The starting design is a 120-residue nanobody (VHH) that sits against a structural head protein, using all three CDRs and part of its framework. All structures and binding effects described here are computed, and none has been measured.

Target sequence: MNSLAYKTTVVFGKTYRVTGNKAFISILDSRGNICFELNIAEKKACQPCNNFRRYCSGIGIAPGDLIKKILNSVN

Starting design: QLQLVESGGGLVQPGGSLRLSCEASGFTFSFSLSGWYRQAPGKQRELVAYILRAGLATYADSVKGRFTISRDNAKNTVYLQMNSLRPEDTAIYYCAKFDLDTDGGVFAYWGKGTPVTVSS

Here is the predicted structure of the unmutated complex.
């Protein structure tokens, strides 16, 4: 399955890719690491990766709040 | 208490159009993700389309080019315009809205469903 489209967004000066198909929405960082993934059909989420949680802790934002900012910024 | 109310379903002939609406009421602010799902008798529920708050939309291959998902943030409403309807589109259509908690956990809210029948 390779029909994923993506959009890029910048939040707090950092670039993320938001991709989605009929089953999943994923947020990847600029290195391609998964920050967050949601199975839309089954409402299962992957835990945010350690690097993403580390980044969130370092800038004082909760991981869920940053995920929302990223998702709300893609057009 | 949050409630999702679908409307706009019904009986339509092949080639016809319907517009489904999903209005959220209660104490809930903007959802990051909203979607339409459908379930025909004897089949699994499948995603039809979803839309992010800022407008990015994705569609199932079977409806691409015929269906359009949109949202009206002022009315807290999500729409599904269904054109060129075929008998294979017959299903109960469900609205879903997704939110995240501060840790990234996901909550989904589902409507009761609105039936759509496409037949001669």
């Amino acid at each position: 399955m390779n029909s994923l489209a993506y959009k890029t967004t910048v939040v707090f000066g950092k670039t993320y890719r938001v991709t989605g198909n009929k089953a999943f929405i994923s947020i990847l960082d600029s290195r391609g690491n998964i920050c967050f993934e949601l199975n839309i059909a089954e409402k299962k989420a992957c835990q945010p990766c350690n690097n993403f949680r580390r980044y969130c802790s370092g800038i004082g934002i909760a991981p869920g709040d940053l995920i929302k900012k990223i998702l709300n910024s893609v057009n | 208490q949050l409630q999702l109310v679908e409307s706009g379903g019904g009986l339509v002939q092949p080639g016809g159009s319907l517009r489904l609406s999903c209005e959220a009421s209660g104490f809930t602010f903007s959802f990051s993700l909203s979607g339409w799902y459908r379930q025909a008798p004897g089949k699994q529920r499948e995603l039809v389309a979803y839309i992010l708050r800022a407008g990015l939309a994705t569609y199932a291959d079977s409806v691409k080019g015929r269906f359009t998902i949109s949202r009206d943030n002022a009315k807290n409403t999500v729409y599904l315009q269904m054109n060129s309807l075929r008998p294979e589109d017959t299903a109960i259509y469900y609205c879903a809205k997704f939110d995240l908690d501060t840790d990234g956990g996901v909550f989904a809210y589902w409507g009761k469903g609105t039936p759509v029948t496409v037949s001669s």

Residues are numbered sequentially along each chain, not by an antibody scheme. In the binder's CDR3, D99 forms a salt bridge with target K68, L100 rests on target F36, I67 and K68, and T102 makes a backbone hydrogen bond with target G64. Binder V106 covers target F36, L38 and A45, and F98 meets target K43. Outside CDR3, binder L33 and Y50 lie against target I25, while Y37 and Y50 hydrogen-bond to the target backbone at I40 and N21, respectively.

If D103->G and G104->F are made in this binder, predicted binding goes down. Both original residues only graze the target, near G64 and its neighbours. The mutant cannot be placed reliably, so its contacts offer no explanation, although a phenyl ring may be hard to fit where the loop had a glycine. The starting design remains the current lead.

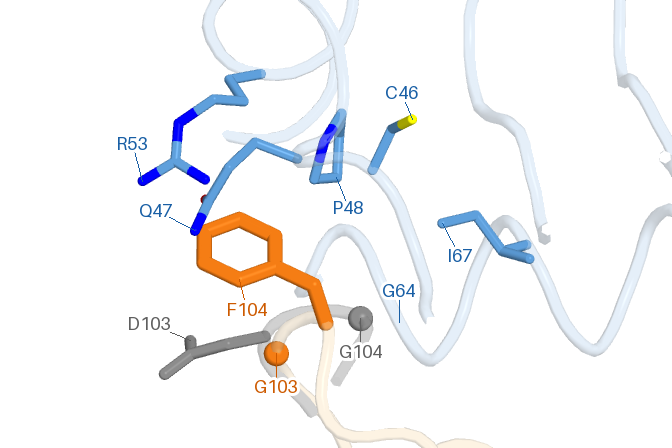
Binder edits D103->G and G104->F, with old side chains in gray, new ones in orange, and target residues including P48, G64 and I67 in blue. These views use one predicted model apiece and draw its polar contacts as dashes; some don't hold up in repeat predictions, and the text doesn't count them.

The next mutant models V106->L with A108->I, and it appears to enhance binding greatly. Binder L106 keeps valine's contact with target L38 but trades F36 and A45 for K43 and K44. I108 also reaches target K43, where alanine had no lasting contact. The longer aliphatic side chains plausibly bury the hydrocarbon stems of these lysines. Both edits are carried forward into the current lead.

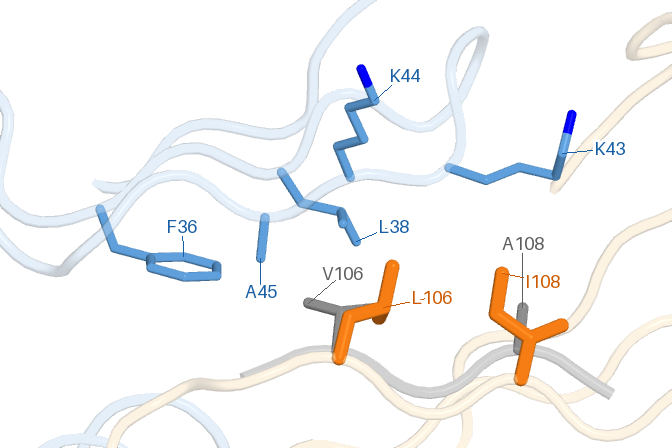
V106->L and A108->I beside target L38, K43 and K44.

Following T102->N and L106->Y, the binder is predicted to bind far less tightly than the current lead. N102 keeps threonine's contacts, and Y106 adds target A45 along with hydrogen bonds to the K43 and K44 backbone. These local gains do not explain the result. Elsewhere, binder F31 leaves target L71 and F98 leaves target I40, suggesting a shifted fit. Neither edit is kept.

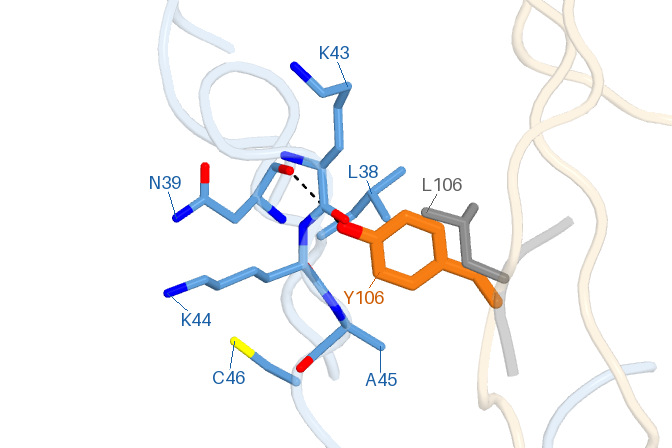
L106->Y among target L38, K43, K44 and A45.

With S32->N and D103->R in the binder, predicted binding goes up. Position 32 skims target N72 before and after, and position 103 stays at the fringe, near target P48 and G64. The only added contact is a distant one, between binder K64 and target N2, so the structure gives little reason for the gain. This mutant becomes the current lead.

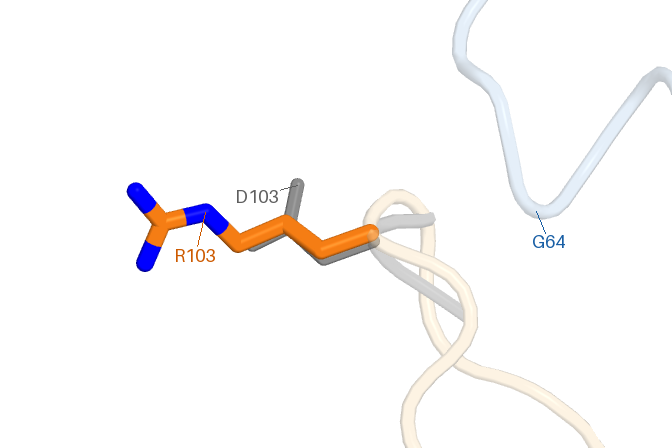
D103->R near target G64.

Modelling N32->Q with F98->I indicates severely impaired binding. Binder Q32 reaches target K68 and L71 and hydrogen-bonds to N72, but its CDR1 neighbours S30 and F31 lose their hold on those same residues. I98 only brushes target I40, on which the phenyl ring had rested. Either a displaced CDR1 or thinner hydrophobic cover could be responsible, and the current lead stands.

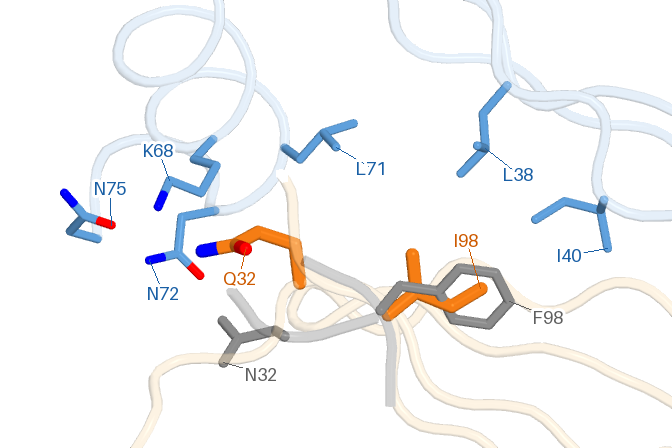
N32->Q and F98->I with target L38, I40, K68, L71 and N72.

After L33->T and L106->T, the binder is expected to hold the target much less tightly. T33 retains target I25 but loses I40, and T106 sits on target L38 and A45, short of K43 and K44. Binder S30 and F31 lose contacts as well. Threonine is smaller and more polar than leucine, and probably covers these nonpolar surfaces poorly. Both edits are dropped.

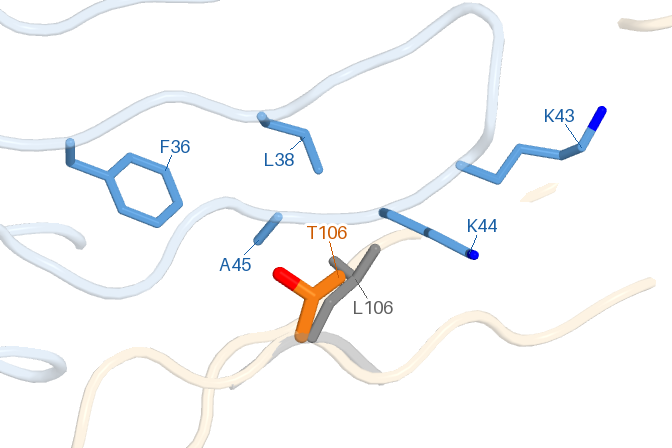
L106->T beside target L38, K43, K44 and A45.

When R53->G and L100->F are made in the binder, computed binding rises. F100 keeps leucine's packing against target F36, I67 and K68 and extends to L71, though the backbone hydrogen bond to K68 is lost. Binder R53 had no stable partner, and G53 lightly touches target V74 and N75. Binder N32 now settles against target N72 and hydrogen-bonds to the L71 and V74 backbone. The ring may fill the hydrophobic patch more completely, while glycine may leave room for the target's C-terminus. Both edits join the current lead.

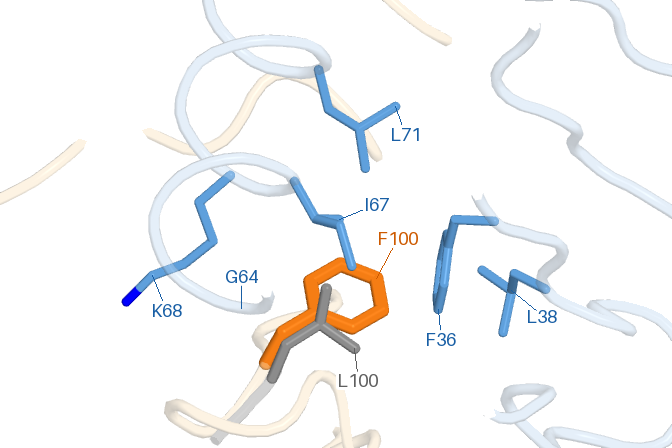
L100->F among target F36, I67, K68 and L71.

The pair modelled next, F31->P and T102->V, appears to leave binding essentially unaffected. Binder residue 31 remains in marginal contact with target N72. V102 has much the same shape as threonine and preserves both the packing on target A62 and the backbone bond to G64, which suggests that the hydroxyl contributes little. The current lead is retained without these edits.

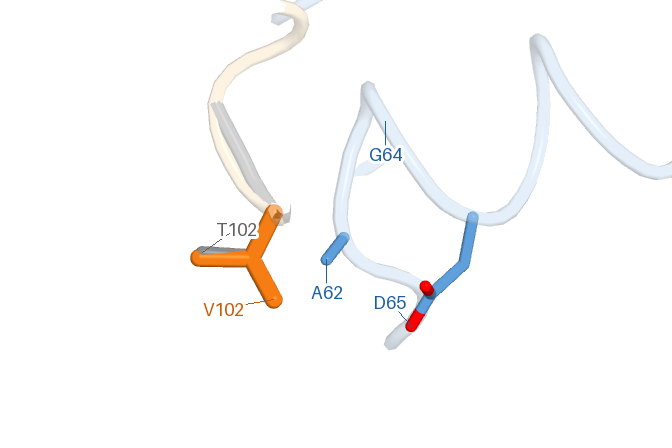
T102->V near target A62, G64 and D65.

Following S30->T and G53->E, the binder is predicted to bind less tightly. T30 gains a backbone hydrogen bond to target N72, which serine only grazed, and E53 makes scant contact with target V74. Binder N32, however, loses its packing on target N72 and its bonds to L71 and V74. A side chain at binder position 53 may disturb that arrangement, although the two edits are not tested apart. Neither is carried forward.

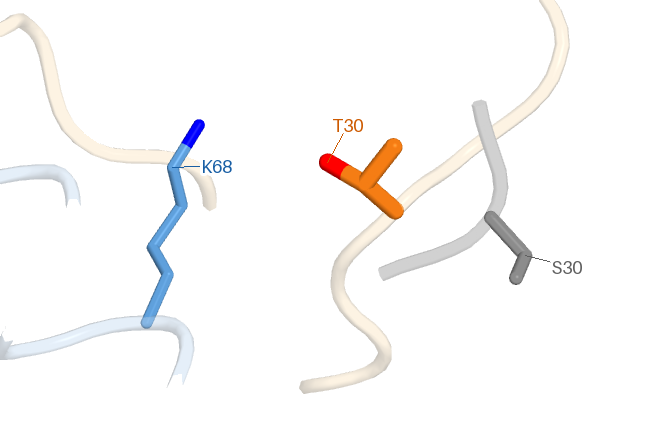
S30->T near target K68, with the old binder laid onto the new pose.

If N32->V and G104->Q are introduced, predicted binding falls sharply. Binder V32 leans on target K68 and L71, but its side chain cannot replace asparagine's hydrogen bonds. Q104 finds no consistent partner where glycine lay close to the surface. Binder L33 and Y37 also release target I40, so the disturbance seems to spread across the interface. The current lead is unchanged.

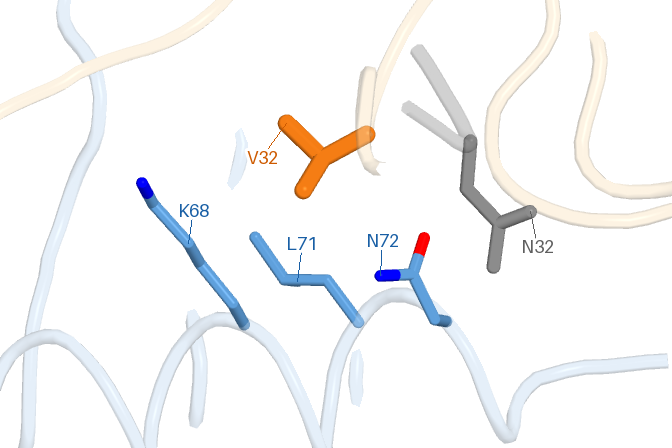
N32->V beside target K68, L71 and N72, with the old binder overlaid on the new pose.

Here the model carries F98->I and R103->L, and binding appears impaired. Binder I98 still rests on target I40, and L103 is as peripheral as arginine was, so the local contacts explain little. Further away, binder N32 loses its bond to target V74, and L52 parts from target V18. This mutant is set aside.

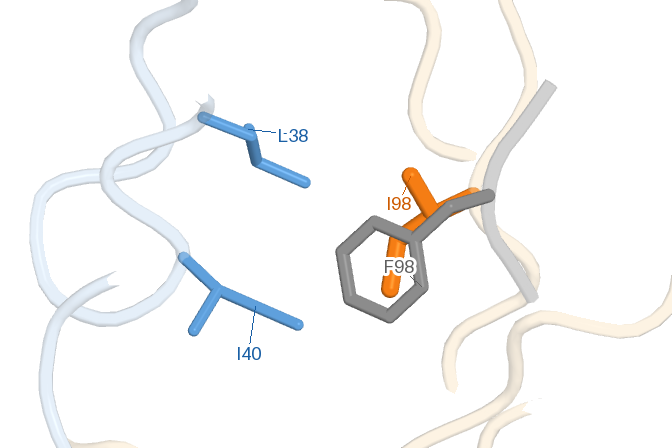
F98->I next to target L38 and I40.

After Y50->M and F100->Q, far weaker binding is expected. Binder M50 keeps only target I40, giving up tyrosine's packing on N21 and I25 and its hydrogen bond to the N21 backbone. Q100 regains the backbone bond to target K68 but no longer packs against K68 or L71, and it places a polar amide beside F36 and I67. Loss of either aromatic ring could be costly, and the current lead keeps both.

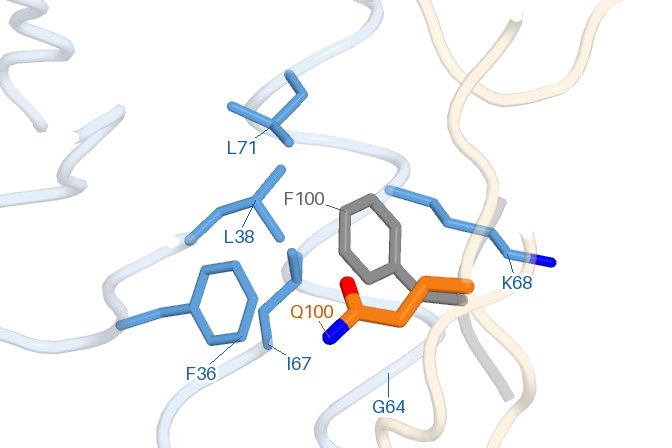
F100->Q among target F36, I67, K68 and L71.

With N32->R and Y50->A, computed binding drops steeply. Binder R32 still touches target N72 but makes none of asparagine's hydrogen bonds. A50 abandons target N21 and I25 and hardly reaches I40, probably leaving a gap. Binder T58 picks up bonds to the target backbone at N21 and K22, apparently without making up the difference. Neither edit is retained.

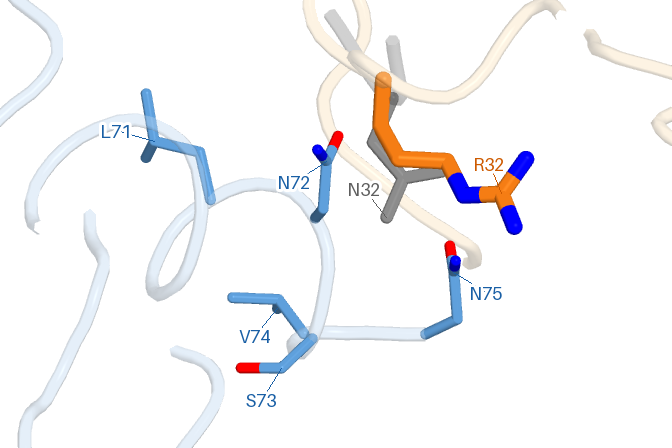
N32->R near target L71, N72 and V74.

A model combining F100->L with R103->G points to weaker binding. Binder L100 recovers its backbone bond to target K68 but falls short of L71, while position 103 remains at the edge of the site. Binder N32 again loses its bonds to target L71 and V74, hinting that the phenyl ring helps position this end of the target against CDR1. The current lead stands.

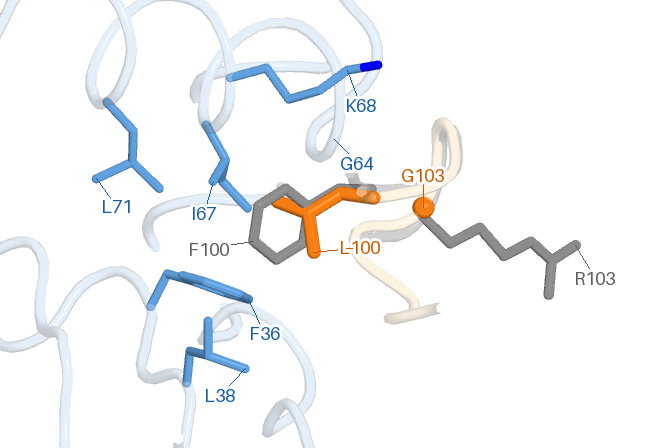
F100->L and R103->G with target F36, G64, I67, K68 and L71.

Following L52->V and L106->K, the binder is predicted to bind much less tightly. V52 stays on target L71 and V74 but exchanges V18 for I25. K106 loses leucine's contacts with target L38, K43 and K44, plausibly because its positive charge is repelled by those lysines. Binder F107 moves onto target L38 and K43, and N32 loses its bonds to target L71 and V74. Both edits are discarded.

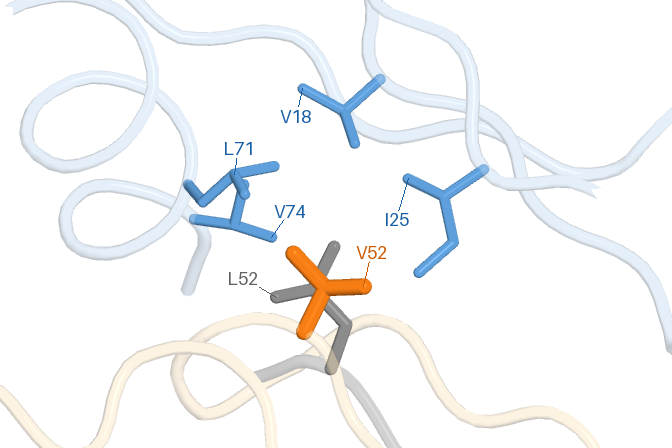
L52->V among target V18, I25, L71 and V74.

If F100->L and T102->S are made, predicted binding goes down. Binder S102 keeps the backbone bond to target G64 but, lacking threonine's methyl group, loses A62. L100 gives up target L71, and binder N32 loses its bonds to target L71 and V74. The same losses occur in both mutants carrying F100->L, which supports a role for the ring without isolating it. The current lead is retained.

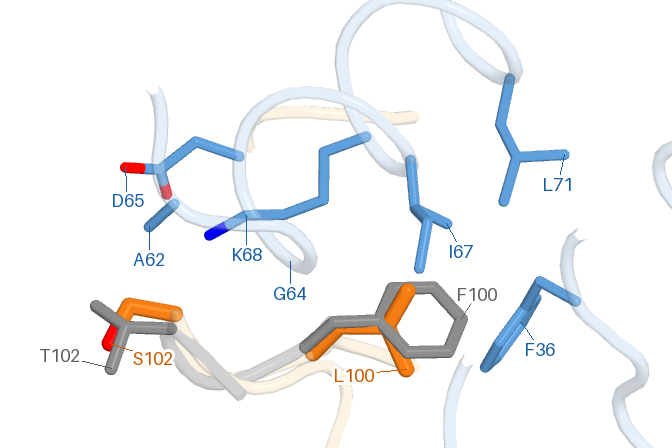
F100->L and T102->S with target F36, A62, G64, K68 and L71.

The best design overall carries S32->N, R53->G, L100->F, D103->R, V106->L and A108->I. It is predicted to bind far better than the starting design, and its interface is modelled with confidence.

Final design: QLQLVESGGGLVQPGGSLRLSCEASGFTFSFNLSGWYRQAPGKQRELVAYILGAGLATYADSVKGRFTISRDNAKNTVYLQMNSLRPEDTAIYYCAKFDFDTRGGLFIYWGKGTPVTVSS

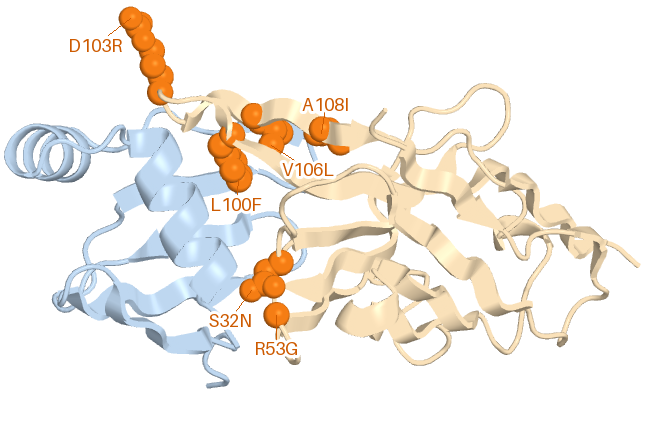
The whole final complex, with the target in pale blue, the binder in pale orange, and side chains that differ from the start as orange spheres.

Because the edits come in pairs, preferences at single positions are inferences. The predictions favor a binder that covers the target's nonpolar surfaces with well-sized side chains: phenylalanine at 100 over target F36, I67 and L71, and leucine at 106 with isoleucine at 108 along target L38, K43 and K44. Around target I25 and I40, they favor keeping binder L33, Y50 and F98, with L52 nearby on target V18, L71 and V74.

Polar anchors frame this packing. Asparagine at binder position 32 bonds to the target's C-terminal backbone, Y37 and Y50 bond to the backbone at target I40 and N21, and binder D99 and D61 pair with target K68 and K22. Binder position 102 bonds through its backbone and appears to accept threonine or valine. Glycine at 53 and 104 and arginine at 103 also accompany the better predictions, despite little direct contact.

The predictions disfavor tyrosine, threonine or lysine at binder position 106, smaller or nonaromatic replacements at 50, 98 and 100, and glutamine, valine or arginine at 32. Extra hydrogen bonds at an edited site do not ensure better predicted binding when established contacts are lost elsewhere.